The chemical problem at this site on dihydrofolate reductase was its mixed character. Greasy methionine, leucine and phenylalanine side chains lay beside loops presenting backbone groups, a histidine and several charges. A binder had to cover nonpolar surface while compensating any polar group it cut off from water.

Target sequence: MTWVGLIWAEAHGGVIGAEGGMPWHVPEDMAHFKEVTLGAPVVMGRKTWDSLPERFRPLAGRDNIVVTRQQDWSEEGARRAATVAEAVRGLDRAWIIGGAEIFRQVIGDADHLEVTELDLDVAGDAYAPDKTGWRLVDEGEWHTSRTGVRYRFLGYER

Starting nanobody (VHH) sequence: QVQLQESGGGLVQPGGSLRLSCAASGFTPGFLVYSWVRQAPGEGREWVSSIDLLAGATYYADSVKGRFTIARDNVKNTLYLLMDSLKSDDTAVYYCARIRSSLAGSEYSWGQGTQVTVSS

Here is the predicted structure of the unmutated complex.
Amino acid sequence: MTWVGLIWAEAHGGVIGAEGGMPWHVPEDMAHFKEVTLGAPVVMGRKTWDSLPERFRPLAGRDNIVVTRQQDWSEEGARRAATVAEAVRGLDRAWIIGGAEIFRQVIGDADHLEVTELDLDVAGDAYAPDKTGWRLVDEGEWHTSRTGVRYRFLGYER
Amino acid sequence: QVQLQESGGGLVQPGGSLRLSCAASGFTPGFLVYSWVRQAPGEGREWVSSIDLLAGATYYADSVKGRFTIARDNVKNTLYLLMDSLKSDDTAVYYCARIRSSLAGSEYSWGQGTQVTVSS
Repeated sequence: MTWVGLIWAEAHGGVIGAEGGMPWHVPEDMAHFKEVTLGAPVVMGRKTWDSLPERFRPLAGRDNIVVTRQQDWSEEGARRAATVAEAVRGLDRAWIIGGAEIFRQVIGDADHLEVTELDLDVAGDAYAPDKTGWRLVDEGEWHTSRTGVRYRFLGYER
Repeated sequence: QVQLQESGGGLVQPGGSLRLSCAASGFTPGFLVYSWVRQAPGEGREWVSSIDLLAGATYYADSVKGRFTIARDNVKNTLYLLMDSLKSDDTAVYYCARIRSSLAGSEYSWGQGTQVTVSS
């Protein structure tokens, strides 16, 4: 049985991405992401893998698993899986790091949501999954990034 | 990769004004944040102001709030920094940057910088 966490940052309205990237720059959230996921397998869709600049692929200190239907997909530093279930089989824990479609598929079976809330209005084309039924169990204080964006870290369980 | 070229720097007296420009060329998907960053002699780089390209939301360091205005002309693909009420502490090389943020880190495209000197 695998413990499964989901981790993402979202702006108002649940926006998590735009045009293949993140429409904000919050270095503190990048540090948080590393701190939370370091030493654990990370599971992502192919679009999320492609969104990482090449110098960050694979994510260091973590087993990188990419979920894709492309049978011949292969990239140095990553393992391919056809489904999230295959990706997490045999693992003690895993972090699902995106994208939006993968989050929607797995949130019903997840154990924890690690959510960075950004006080930002921005248009996007990728959205966080519905959190109905999840209970806020860890509510961080608001901080201001050195780039001006306000943020806080939230933990959810059910 | 985006090519960035700053202009508009110069020598100005305290209380004066300047408008910096940053012309961008090239196509770079995912570079959705523009920033102005400055570096005074012997100092590290200091973030000054940012604008999110899609929302147009603007952010300012406390040291410049109320005096500087960041703006973007999407048609000309040009970023501006309007600097009013300049002080000697504003003396620096000013850089524009475009930023591609990801879960793990950021990729920056930097200009070459333009010198602003505030001196009587």

Numbering runs sequentially along each chain, without an antibody scheme. Nothing here was measured: the structures were computed, and each binding change reflects how a structure prediction model rated the interface. Each variant was built from, and compared with, the incumbent, meaning the best design up to that point.

## Variant 1: Gly105Val

In the binder's CDR3, Gly105 only grazed target Met30 and Phe56. Swapping it for valine reduced predicted binding. Val105 rested against target Pro53 and Phe56, but binder Arg100 and Ala104 lost their respective contacts with those residues, among other shifts. The branched side chain may have rearranged a loop that favored glycine's small size or flexibility.

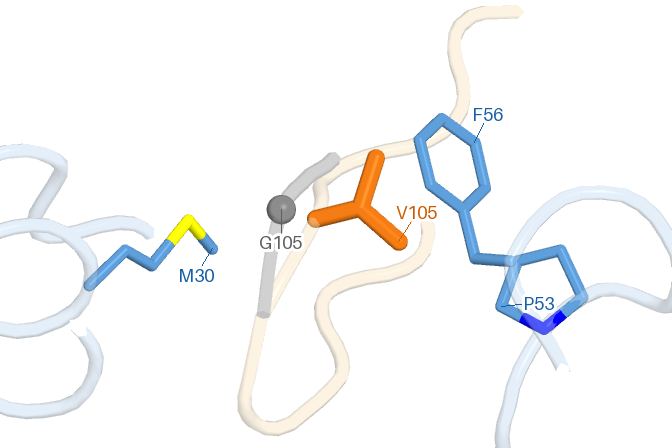
Gly105Val, with the old residue in gray, the new in orange, and target Met30, Pro53 and Phe56 in blue. Dashes in these pictures mark polar contacts in a single prediction; the text goes by what most predictions agree on, which may be fewer bonds.

## Variant 2: Gly105Tyr

The same glycine, at the fringe of target Met30 and Phe56, became tyrosine. Predicted affinity fell. The binder could not be placed reliably, so crowding by the ring is only a plausible explanation.

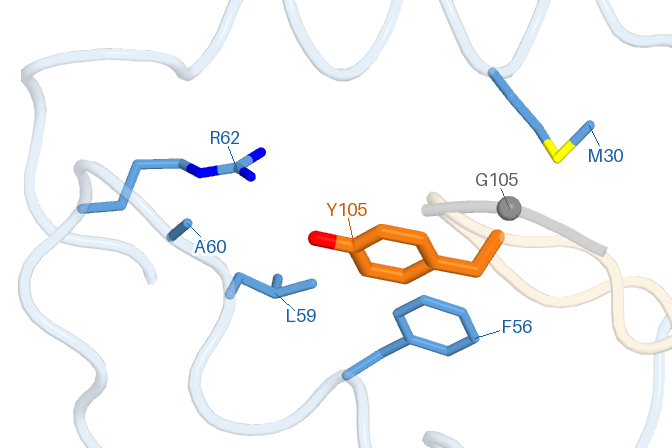
Gly105Tyr with target Met30, Phe56, Leu59, Ala60 and Arg62.

## Variant 3: Gly105Trp

Gly105Trp put the largest side chain where glycine had brushed target Met30 and Phe56. Predicted binding was greatly reduced, and no trustworthy pose emerged. Taken together, these swaps suggested that the position lacked room, or needed a backbone shape easiest for glycine.

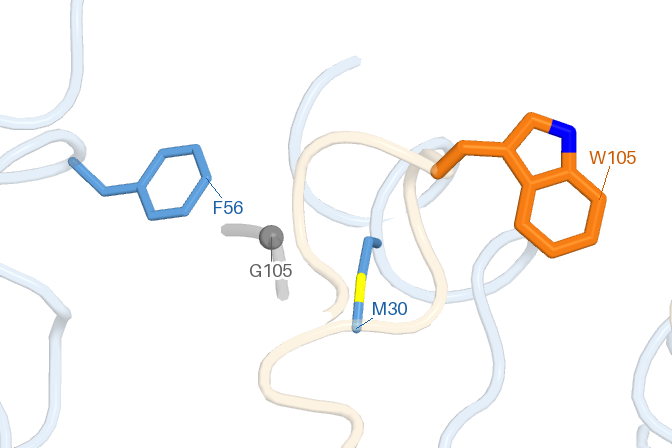
Gly105Trp laid onto the earlier design's pose, with target Met30 and Phe56.

## Variant 4: Tyr108Gln

Binder Tyr108, in CDR3, hydrogen-bonded to target His25. With glutamine in its place, predicted affinity fell sharply, and the complex became uncertain. Glutamine can also form hydrogen bonds, so the tyrosine's reach or rigid ring probably mattered.

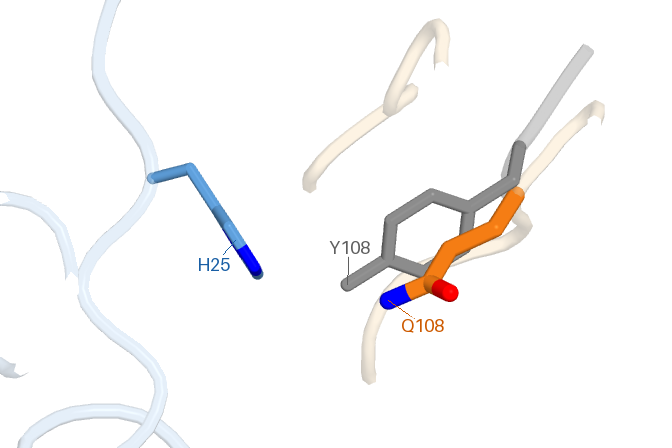
Tyr108Gln beside target His25.

## Variant 5: Ser101Asn and Ser106Asp

This variant replaced two CDR3 serines, both hydrogen-bonded to target His25. Ser101 also bonded to the backbone of target Trp24, while Ser106 used its own backbone to bond to target Arg55. The pair caused a large fall in predicted affinity, with no dependable pose. The polar network around the histidine may have been disturbed, but neither swap could be blamed individually.

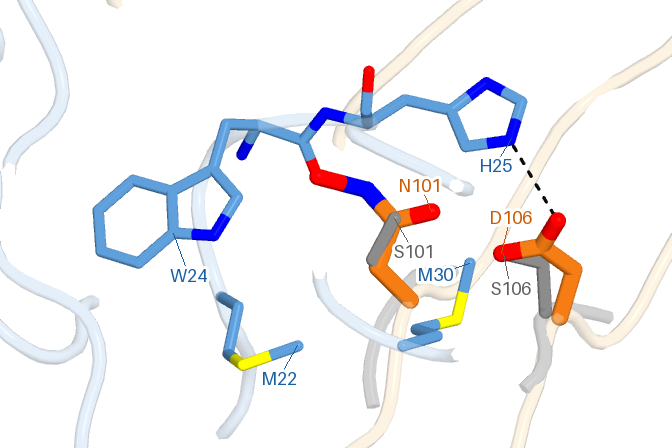
Ser101Asn and Ser106Asp with target Met22, Trp24, His25 and Met30.

## Variant 6: Ser106Leu

Binder Ser106, the partner of target His25 and Arg55, was changed alone to leucine. This strongly reduced predicted binding and left the binder's placement unresolved. Leucine adds bulk and has no side-chain hydrogen-bonding group, which likely made it a poor match for the histidine.

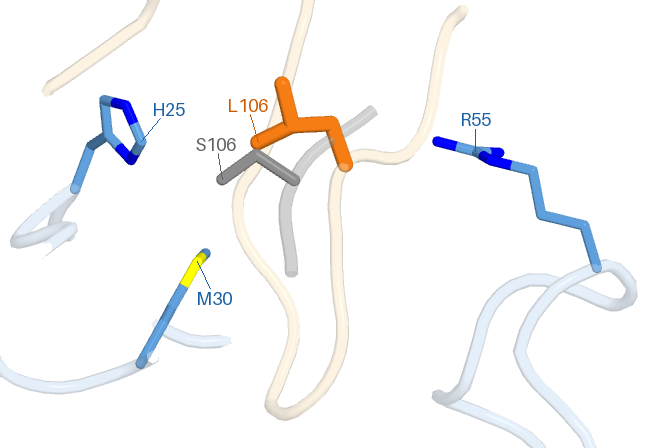
Ser106Leu with target His25, Met30 and Arg55.

## Variant 7: Gly30Ala and Leu103Thr

Gly30 in CDR1, which skimmed target Glu19, became alanine, and Leu103 in CDR3, which nestled against target Phe33 and Ile97, became threonine. Predicted affinity fell steeply, and the new contacts could not be read with confidence. A shorter, more polar threonine may have underfilled the hydrophobic pocket, although losing the glycine could also have contributed.

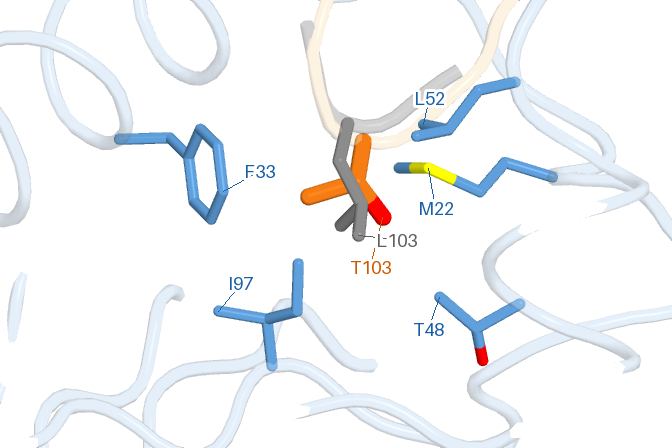
Leu103Thr among target Met22, Phe33, Thr48, Leu52 and Ile97.

## Variant 8: Ser102Asp

Aspartate replaced CDR3 Ser102, which lay against target Leu52. The result was reduced predicted binding, without a reliable pose. One likely cost was stripping water from a carboxylate beside a nonpolar side chain.

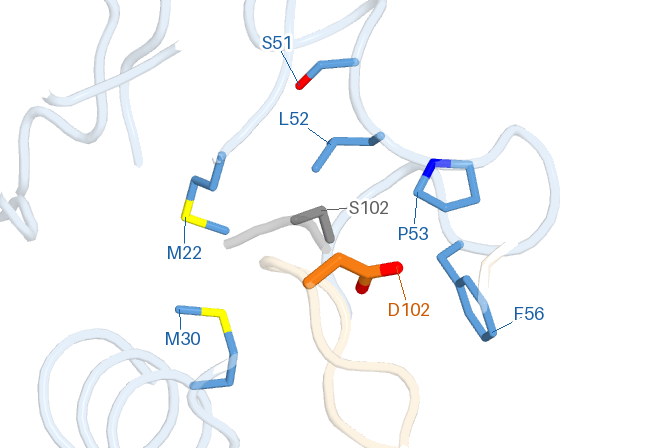
Ser102Asp with target Met22, Met30, Ser51, Leu52, Pro53 and Phe56.

## Variant 9: Ile99Phe

Ile99, near the base of CDR3, leaned on target His25 and was swapped for phenylalanine. Predicted affinity fell a long way. No convincing complex was available to inspect, but the wider ring may have crowded the residues around the histidine. The starting design remained the incumbent.

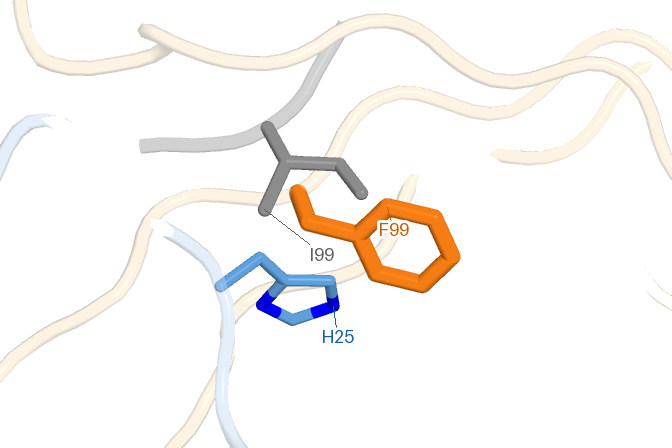
Ile99Phe beside target His25.

## Variant 10: Asp52Tyr and Ser106Asp

Asp52 in CDR2, in marginal contact with target Pro23 and Leu120, became tyrosine. Alongside it, binder Ser106, bonded to target His25 and Arg55, became aspartate. Predicted binding was greatly improved, and both swaps entered the incumbent.

Tyr52 packed against target Trp24, Leu120 and Val149 and hydrogen-bonded to the His25 backbone, while Asp106 kept the serine's bonds. Binder Gly30 and Leu32 engaged target Glu19, and binder Arg100 traded its contact with target Pro53 for a bond to the Gly20 backbone. Binder Ser101 lost its bond to the histidine. The tyrosine's combination of nonpolar ring and polar tip offered a plausible explanation, though this variant did not separate the two swaps.

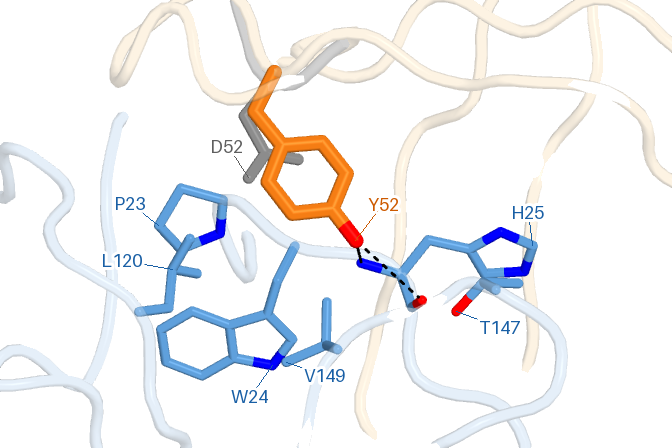
Asp52Tyr with target Pro23, Trp24, His25, Leu120, Thr147 and Val149.

## Variant 11: Ser101Thr

Binder Ser101 now hydrogen-bonded to the backbones of target Met22 and Trp24. When it became threonine, predicted affinity rose, and the swap was carried forward. Thr101 preserved those bonds and added packing against target Met22 and Met30. Nearby contacts shifted both ways: binder Leu103 reached target Met22, for example, while binder Asp106 released target Arg55. The extra methyl group probably covered methionine surface without sacrificing the hydroxyl.

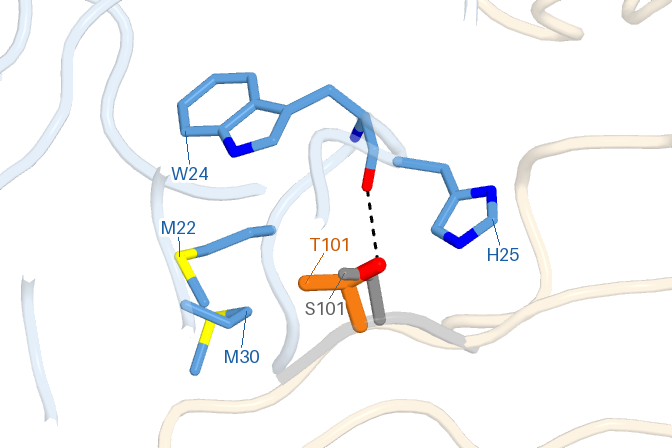
Ser101Thr with target Met22, Trp24, His25 and Met30.

## Variant 12: Val33Ile

Val33 in CDR1 sat against target Trp24 and His25. Lengthening it to isoleucine reduced predicted binding. Ile33 touched the same residues, but binder Tyr52, Thr101 and Tyr108 lost packing with target Pro23, Met30 and His25, respectively. Although some other contacts returned, the added bulk seemed to nudge neighbors in an already snug region.

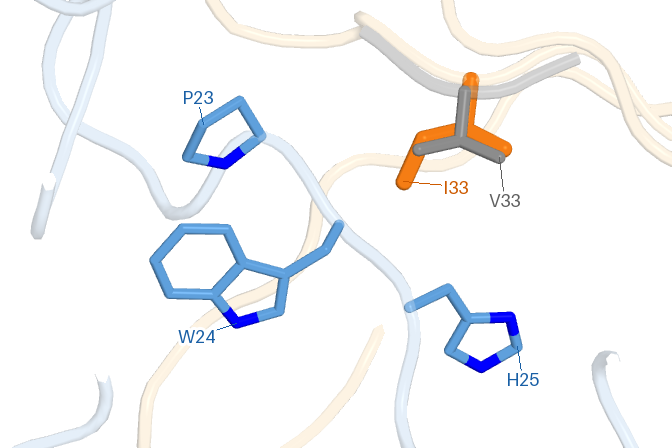
Val33Ile with target Pro23, Trp24 and His25.

## Variant 13: Gly56Ser

Serine replaced Gly56 in CDR2, which had no persistent contact with the target. Predicted binding improved, making this the incumbent. Ser56 found no steady partner either. Among several shifts elsewhere, binder Tyr52 exchanged target Pro23 for Val149, and binder Thr101 gained packing against target His25. An effect on CDR2 shape was possible, but the contacts did not clearly explain the gain.

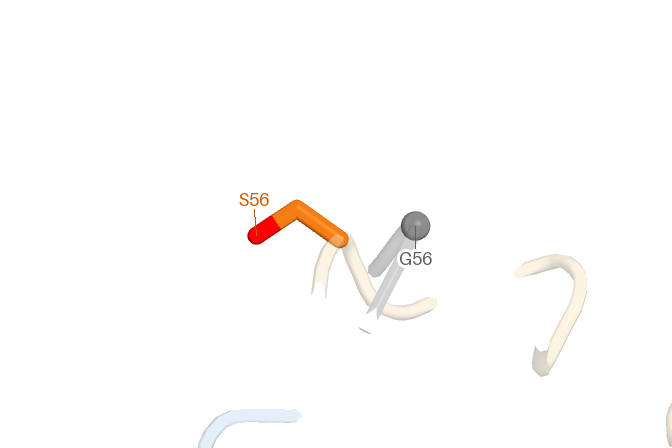
Gly56Ser, with no target residue near enough to be drawn.

## Variant 14: Tyr52Ala

Tyr52Ala removed the binder ring that met target Trp24, Leu120 and Val149, along with the bond to the His25 backbone. Predicted affinity fell heavily. Alanine made only glancing contact with target Pro23, and binder Gly30, Arg100 and Thr101 each lost a hydrogen bond. This single swap supported the idea that the tyrosine anchored the interface, perhaps steadying the other loops too.

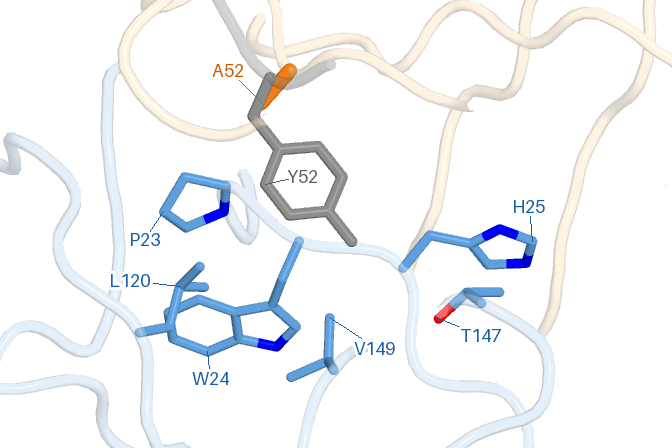
Tyr52Ala with target Pro23, Trp24, His25, Leu120, Thr147 and Val149.

## Variant 15: Glu107Val

Glu107 in CDR3, resting on target Pro53, became valine. Predicted binding was essentially unchanged, so the incumbent stayed. Valine kept the proline contact, while binder Gly30 lost its bond to target Glu19. The glutamate's charge apparently mattered little here.

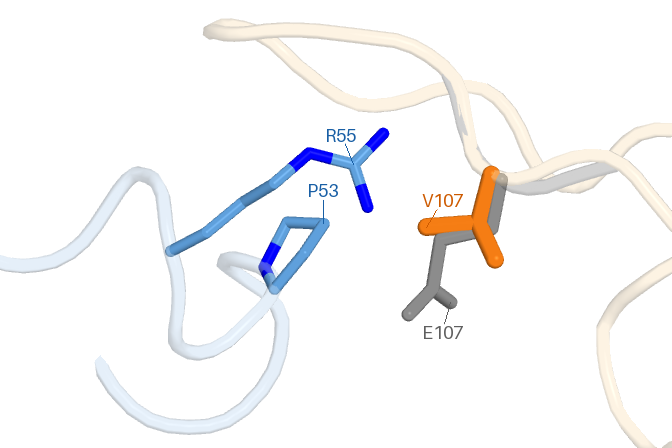
Glu107Val with target Pro53 and Arg55.

## Variant 16: Ala104Glu

Ala104 in CDR3 touched target Phe56 and was extended to glutamate. Predicted affinity held about level, and the swap was not kept. Glu104 lay along target Phe33, Lys34 and Leu59 and formed a salt bridge with Arg62. However, CDR1 let go of target Glu19, and binder Glu107 left target Pro53. Those losses, or the cost of desolvating a flexible charged group, may have offset the gains.

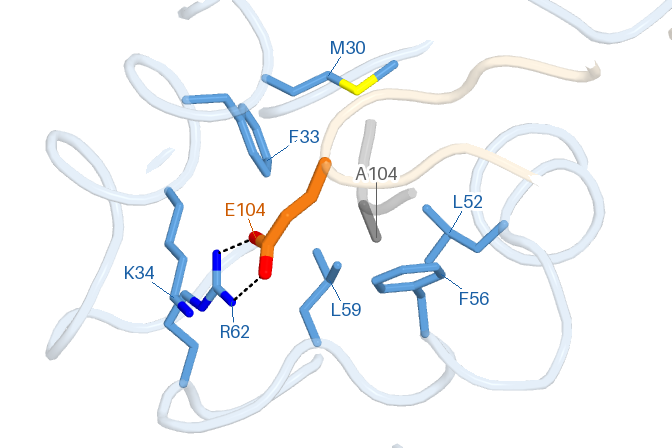
Ala104Glu with target Phe33, Lys34, Phe56, Leu59 and Arg62 among the residues drawn.

## Variant 17: Tyr52Arg

Arginine took the place of binder Tyr52, which engaged target Trp24, His25, Leu120 and Val149. Predicted binding was severely reduced, and the pose was too uncertain to interpret. Length alone apparently could not substitute for the ring, and a positive charge probably suited this largely nonpolar patch poorly.

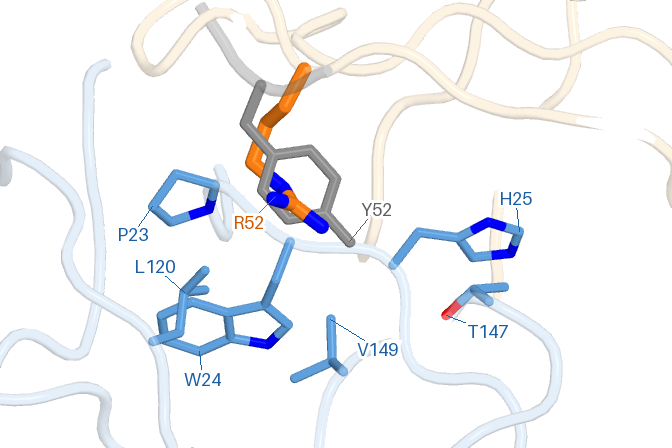
Tyr52Arg with target Pro23, Trp24, His25, Leu120, Thr147 and Val149.

## Variant 18: Ala55Lys and Ile99His

Ala55 in CDR2, against target Val122, became lysine, and binder Ile99, by now only brushing target His25, became histidine. A large fall in predicted affinity followed. Lys55 spread across target Asp121, Val122 and Ala123, and His99 both packed against and hydrogen-bonded to target His25. Yet binder Leu54 lost its backbone pairing with target Ala123, and binder Thr101 lost a bond to target Met22 and its packing against His25. The new contacts may have displaced more useful ones, though either swap could have been responsible.

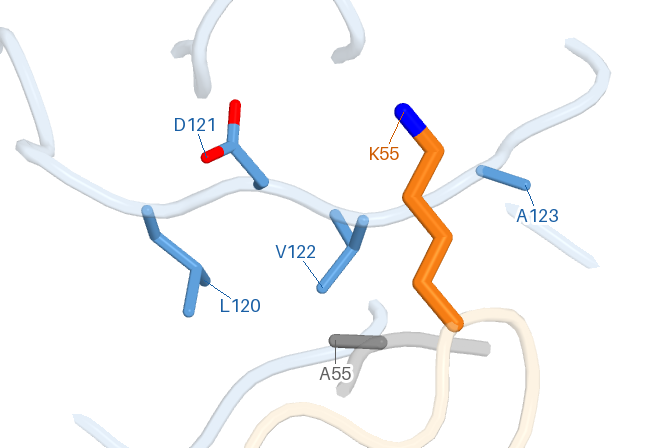
Ala55Lys with target Leu120, Asp121, Val122 and Ala123.

## The resulting design

The best design overall was variant 13, carrying Asp52Tyr, Gly56Ser, Ser101Thr and Ser106Asp. Its modelled interface was confident, and predicted binding was greatly improved over the start.

Final sequence: QVQLQESGGGLVQPGGSLRLSCAASGFTPGFLVYSWVRQAPGEGREWVSSIYLLASATYYADSVKGRFTIARDNVKNTLYLLMDSLKSDDTAVYYCARIRTSLAGDEYSWGQGTQVTVSS

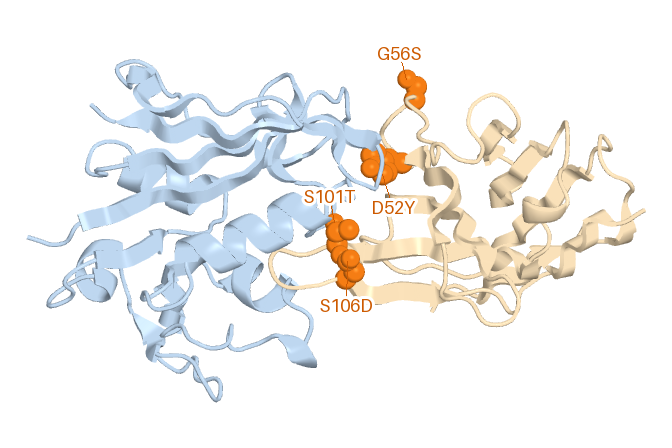
The whole final complex, with the target in pale blue, the binder in pale orange and the changed side chains as orange spheres.

## What this target wanted

The predictions favored tyrosine at binder position 52, where a ring could cover target Trp24, Leu120 and Val149 while a hydrogen bond reached the His25 backbone. Around that histidine, they favored a closely fitted set of binder residues: compact Val33, aliphatic Ile99, Thr101 with its hydroxyl and methyl, a short hydrogen-bonding side chain at 106, and Tyr108. Binder Leu103 supplied hydrophobic packing against target Phe33 and Ile97, although it was never tested alone. Serine was preferred to glycine at binder position 56 for unclear reasons, while 104 tolerated glutamate and 107 valine.

On the binder, the predictions disfavored bulk in place of Gly105, aspartate at 102, alanine or arginine at 52, glutamine at 108, and larger hydrophobic residues at 33, 99 or 106. Extra contacts alone did not ensure a gain, and the favored swaps at the interface generally added packing while keeping most of the existing hydrogen bonds.